# Binding a sheet of rings and charges

How does a helical protein grip a surface where aromatic rings sit right beside charged groups? The rings invite burial, while the charges give up their water reluctantly unless they are offered a partner. That is our problem on the FDX-ACB domain of the phenylalanine–tRNA ligase beta subunit from *Paramagnetospirillum magneticum*.

Here is the target: SALQPLDRDFAFTLDTGVAADAVVRAARNADKVLISDVAVFDLYEGDKMAAGKKSLAITVTLQPTDKTLTDEDIEAVGAKIVAAVAKATGGELR

And here is our starting minibinder, 66 residues long: SEELERFLEENLDRFYYIFGDEEEAEEMRELFRRLAREAPGEEREFYEALFRAFRRLYWRLRAERR

A model of the two together, with the target as the first chain:
């Protein structure tokens, strides 16, 4: 595609037992047309998290195919990502 | 550089404690993102390391607020 990709960051609060891969797979599959990559860039389990919780931060790459994305398009795919991660893992968007 | 990035990573919790301000971390993240995009070769790596550190710091501070 000649259209420029767009990166969007998300952070989720997870139970410590949730595998990072489960989050990545859920996010990656939330929109198989638009989402081209998901990468973890931070995992935080420090004392400032609530007991039994950790924070996982990911970057989702959106690759438009036919037109540039509007703010509404970006918001809609974000909602899909949040919903998919919550459903698969119980993770909550921060 | 690799040494800078390791230093920042090893001390990220200290920066988290010292900064304590999500908005400052976001401002620094965006500043270093812009500088990295504009910088020539060697300076680019320096700003990219700082961008990555402040990106991690920002999201950690945001996670604390919920």
């Amino acid at each position: 595609s000649a259209l420029q990709p767009l990166d969007r960051d998300f952070a989720f609060t997870l139970d410590t037992g949730v595998a990072a891969d489960a989050v990545v797979r859920a996010a990656r599959n939330a929109d198989k047309v638009l989402i081209s990559d998901v990468a973890v860039f931070d995992l935080y389990e420090g004392d400032k998290m609530a007991a039994g919780k950790k924070s996982l931060a990911i970057t989702v790459t959106l690759q438009p195919t036919d037109k540039t994305l509007t703010d509404e398009d970006i918001e809609a795919v974000g909602a899909k990502i949040v919903a998919a991660v919550a459903k698969a893992t119980g993770g909550e968007l921060r | 550089s690799e040494e800078l990035e390791r230093f920042l990573e090893e001390n990220l919790d200290r920066f988290y404690y010292i900064f304590g301000d999500e908005e400052e971390a976001e401002e620094m993240r965006e500043l270093f993102r812009r500088l990295a995009r504009e910088a020539p070769g060697e300076e680019r790596e320096f700003y990219e390391a700082l961008f990555r550190a402040f990106r991690r710091l920002y999201w950690r501070l945001r996670a604390e607020r919920r």

Every structure here is model-generated, and every effect on binding is predicted from those structures rather than measured.

The target's strands present Phe41 and Tyr44 among Asp9, Asp42 and Thr59, and its loops add Lys48, Met49 and Arg94. The binder meets them mainly with its fourth helix. Each trial changes the best binder so far, which we call the parent.

## The fourth helix and the target's loops

We begin with Glu64→Met, and the model says it strengthens the interface. Near the end of the fourth helix, glutamate rests against the target's Lys48 without a salt bridge. Methionine keeps that contact and also reaches the target's Tyr44, so a flexible, nonpolar chain probably suits this spot by covering the ring. Elsewhere, binder Arg55 gains a salt bridge to target Asp9. We carry Met64 forward.

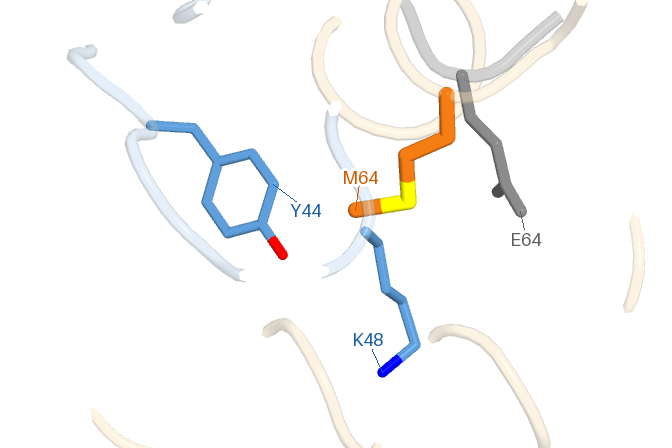
Glu64→Met beside target Tyr44 and Lys48, with the old side chain in gray, the new one in orange and target residues in blue. Only one of the repeated predictions is pictured each time, with dashes for its possible hydrogen bonds; some don't hold up in repeat predictions, and the text doesn't count them.

Next comes Arg62→Asp, by the model's reckoning as good a binder as the parent. Arginine hydrogen-bonds to the backbone of the target's Arg94. Aspartate instead forms a salt bridge with that residue and adds a hydrogen bond through its own backbone. Other contacts shuffle, and binder Arg55 loses its new salt bridge. The trades seem to cancel, and the parent stays.

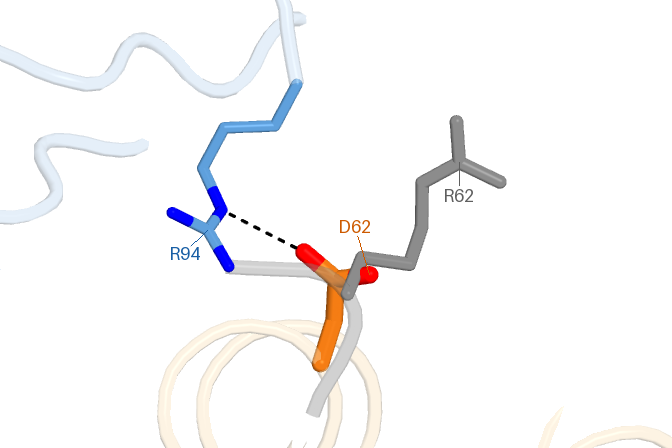
Arg62→Asp beside target Arg94.

## Along the fourth helix

Compared with the parent, Arg55→Tyr produces far looser predicted binding. This arginine lies against the target's Phe41, hydrogen-bonds to its Thr59 and pairs with its Asp9. With tyrosine, the model cannot place the binder reliably, so we have no new contacts to inspect. Presumably a rigid, neutral ring cannot replace a long chain with a charged tip.

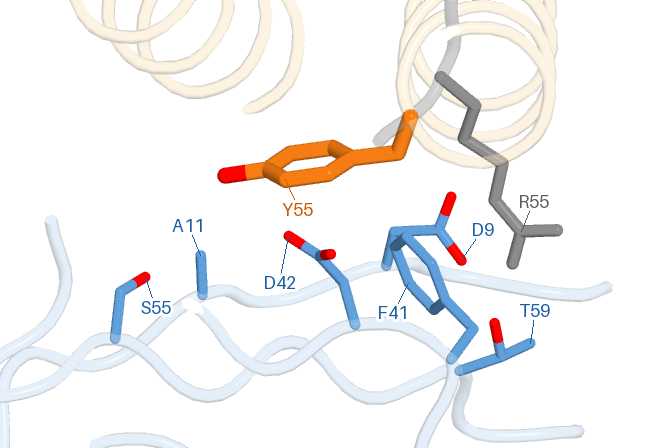
Arg55→Tyr amid target residues including Asp9, Phe41 and Thr59.

What about Arg55→Trp? The model says it greatly weakens the interface, and again no trustworthy arrangement emerges. Tryptophan offers a broad surface and a hydrogen-bond donor, but apparently this position needs something of arginine's shape or charge. We keep Arg55.

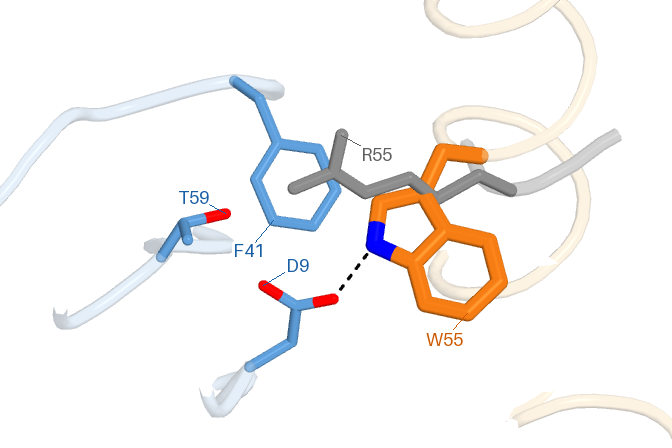
Arg55→Trp with target Asp9, Phe41 and Thr59.

Now take Arg62→Gln, which the model reckons a weaker binder than the parent. Glutamine touches the target's Arg94 and hydrogen-bonds to it through the binder's backbone. But it has neither arginine's bond to the target backbone nor aspartate's salt bridge, which may explain the difference. Binder Arg55 also loses its hydrogen bond to target Thr59. Arg62 stays.

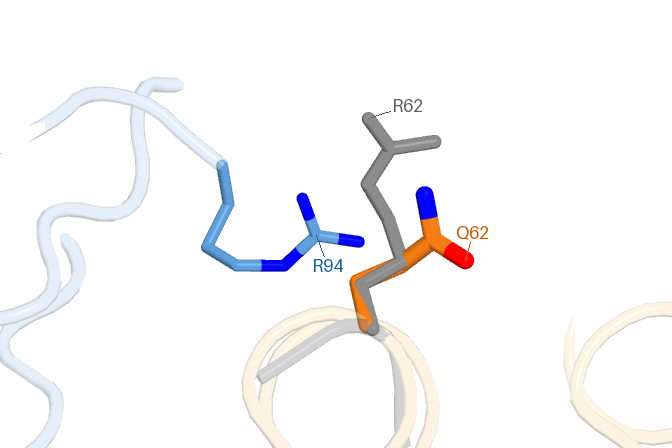
Arg62→Gln beside target Arg94.

Trp59→Tyr, set against the parent, produces tighter predicted binding. Both rings sit on the target's Asp9, Ala11 and Phe41, and tyrosine actually gives up tryptophan's hydrogen bond to that aspartate. Perhaps the smaller ring fits the sheet more comfortably, but the contacts alone don't explain the gain. Tyr59 joins the parent.

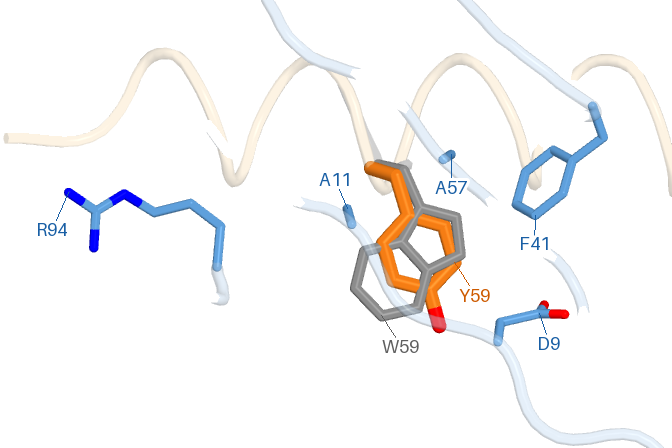
Trp59→Tyr with target residues including Asp9, Ala11 and Phe41.

## The second helix and its neighbors

The next trial combines Leu12→Phe/Arg14→Glu/Ala39→Ser/Phe54→Tyr, and the model says the set strengthens the interface. On the second helix, Phe12 reaches the target's Tyr44, where leucine makes no lasting contact. The other changed positions have no steady partner before or after. Meanwhile, binder Asp13 gains a salt bridge to target Lys48, and the backbones of binder Arg62 and Arg65 hydrogen-bond to target Arg94. Ring against ring is a tempting explanation, though this trial cannot apportion credit. All four changes go forward.

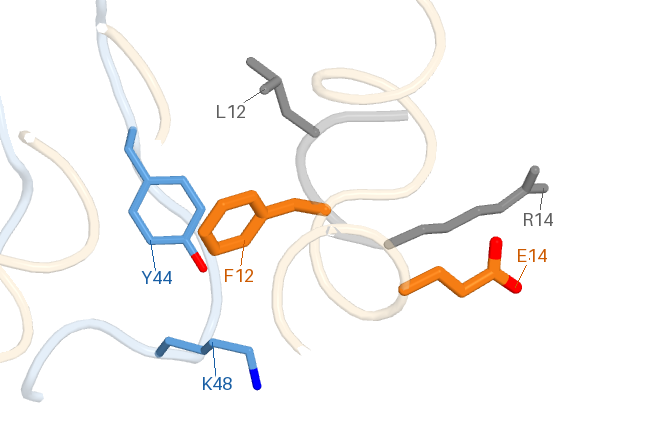
Leu12→Phe/Arg14→Glu with target Tyr44 and Lys48.

By the model's reckoning, Ser1→Met/Asp13→Glu/Tyr58→Phe/Leu61→Ala is a far weaker binder than this parent. Of these positions, only 13 engages the target. Aspartate there pairs with the target's Lys48, despite lying near its Asp47; the longer glutamate merely leans on the lysine. Binder Tyr16 loses its hold on that lysine too. The missing salt bridge may matter, but so large a drop cannot be pinned on one change. We keep the parent.

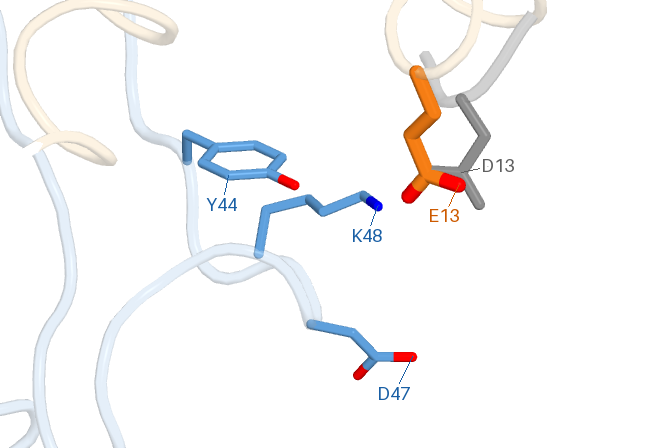
Asp13→Glu with target Tyr44, Asp47 and Lys48.

Glu9→Asp/Phe12→Val/Tyr16→Phe/Arg65→Glu produces looser computed binding than the parent. Binder position 9 no longer crowds the target's Asp42 with a like charge, but positions 12, 16 and 65 let go of the target's Tyr44, Lys48 and Arg94, respectively. Binder Asp13 and Arg56 also lose their salt bridges. A new one, from binder Arg66 to target Glu92, apparently cannot compensate, and we leave this set behind.

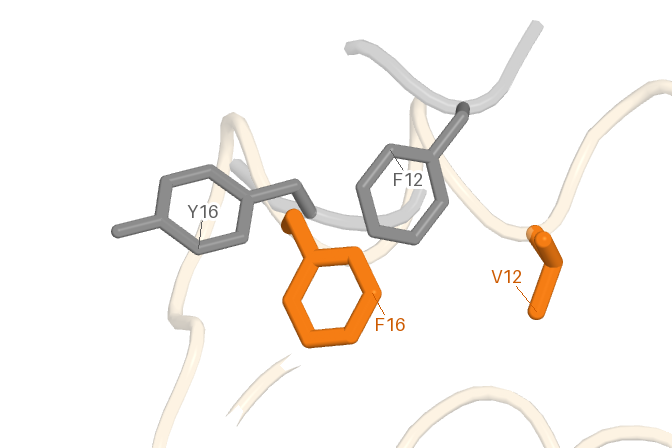
Phe12→Val/Tyr16→Phe, with the old binder laid onto the new pose and no target residue close enough to draw.

For Phe12→Arg/Arg29→Met/Ala49→Gly/Met64→Glu, the model says the interface is about as strong as before. Position 12 loses the target's Tyr44, and binder Asp13 and Tyr16 release its Lys48. Notice, though, that the binder shifts. Glu64 now touches both of those target residues and hydrogen-bonds to the tyrosine, while the binder's first two residues hydrogen-bond to target Asp47. This different seating may offset the losses, even with Glu64 near that aspartate's negative charge. The parent stands.

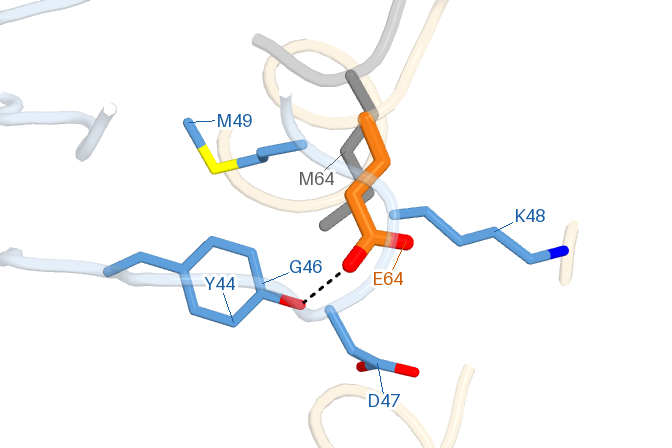
Met64→Glu with target residues including Tyr44, Asp47 and Lys48.

## Across the binding face and out to its edges

Then we have Phe12→Glu/Arg37→Glu/Arg55→Phe/Ala63→Phe, which the model reckons a far weaker binder. In the parent, positions 12, 55 and 63 rest on the target's Tyr44, Phe41 and Met49, respectively; the variant has no dependable placement at all. Losing Arg55 is a plausible cause, given the other rings tried there, although the accompanying changes could contribute. None is kept.

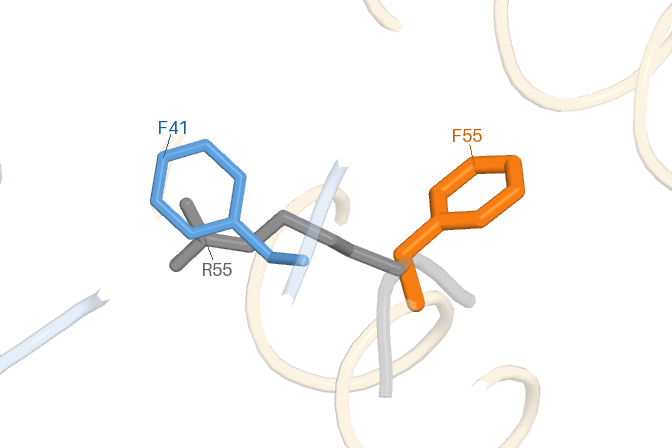
Arg55→Phe near target Phe41, with the old binder laid onto the new pose.

Ser1→Met alone produces predicted binding equivalent to the parent's. Neither residue at this tip of the chain holds on to the target, and we retain serine. That suggests the large loss in the earlier set containing Ser1→Met involves its companion changes.

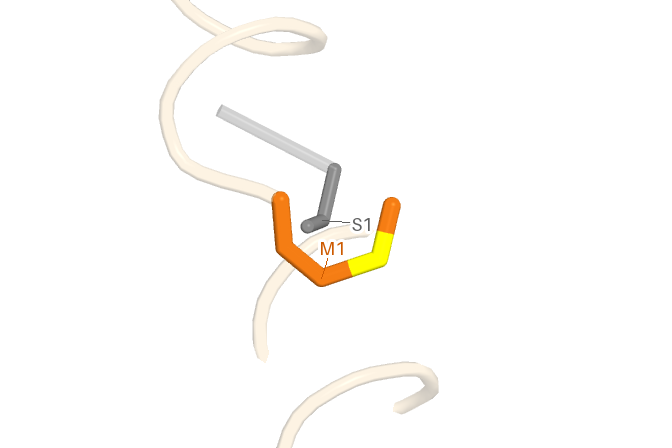
Ser1→Met, with no target residue close enough to draw.

With Met64→Tyr, the model says the interface keeps roughly its strength. Tyrosine covers the target's Tyr44 and Lys48, as methionine does. Binder Glu14 gains a salt bridge to that lysine, but binder Phe12 and Tyr16 lose their packing and Arg56 its salt bridge. Reaching the target's ring may matter more at position 64 than which side chain does it. Met64 stays.

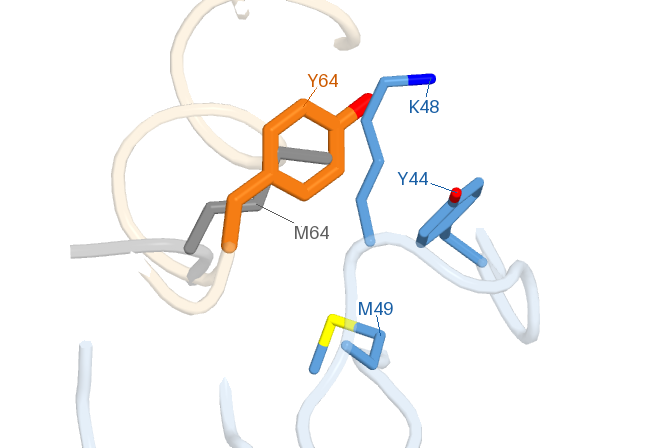
Met64→Tyr with target Tyr44, Lys48 and Met49.

Consider Phe12→Leu, by the model's reckoning a weaker binder than the parent. Leucine loses the target's Tyr44. Binder Asp13 and Tyr17 now touch that ring, but Asp13 and Tyr16 give up target Lys48. This reversal isolates a contribution from Phe12, which probably both covers the ring and helps seat the second helix. We keep it.

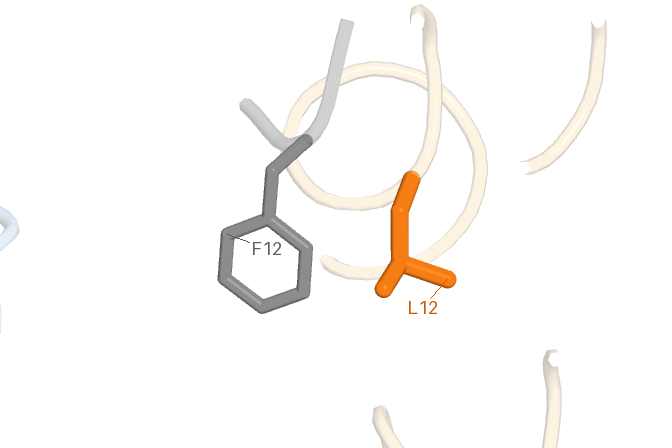
Phe12→Leu, with the old binder laid onto the new pose and no target residue near enough to draw.

## The whole interface

The best design overall carries Leu12→Phe/Arg14→Glu/Ala39→Ser/Phe54→Tyr/Trp59→Tyr/Glu64→Met. It is predicted to bind far better than the start, although confidence in its modelled interface is only moderate.

Its sequence is: SEELERFLEENFDEFYYIFGDEEEAEEMRELFRRLARESPGEEREFYEALFRAYRRLYYRLRAMRR

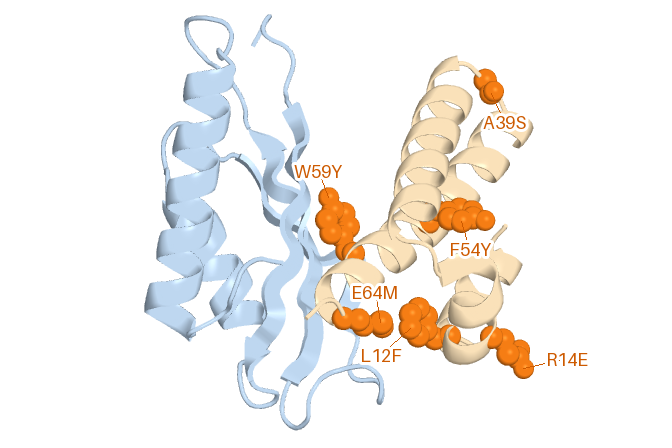
The final complex, with the target in pale blue, the binder in pale orange and side chains that differ from the start as orange spheres.

So what does this target want? The predictions favor a helix laid along its strands, with binder Arg55 spanning target Phe41 and Thr59, and tyrosine rather than tryptophan at binder position 59. Binder Arg56 and Arg60 pair with target Asp42, though neither is tested by a change. Facing target Arg94, position 62 does about equally well with arginine or aspartate, and less well with glutamine.

Around the target's Tyr44 and Lys48, the predictions favor phenylalanine at binder position 12 and methionine or tyrosine at 64, with Asp13 and Tyr16 as likely supports. They argue against shrinking Phe12 to an aliphatic side chain, against giving up the lysine contacts without compensation, and most clearly against putting an aromatic ring in place of Arg55.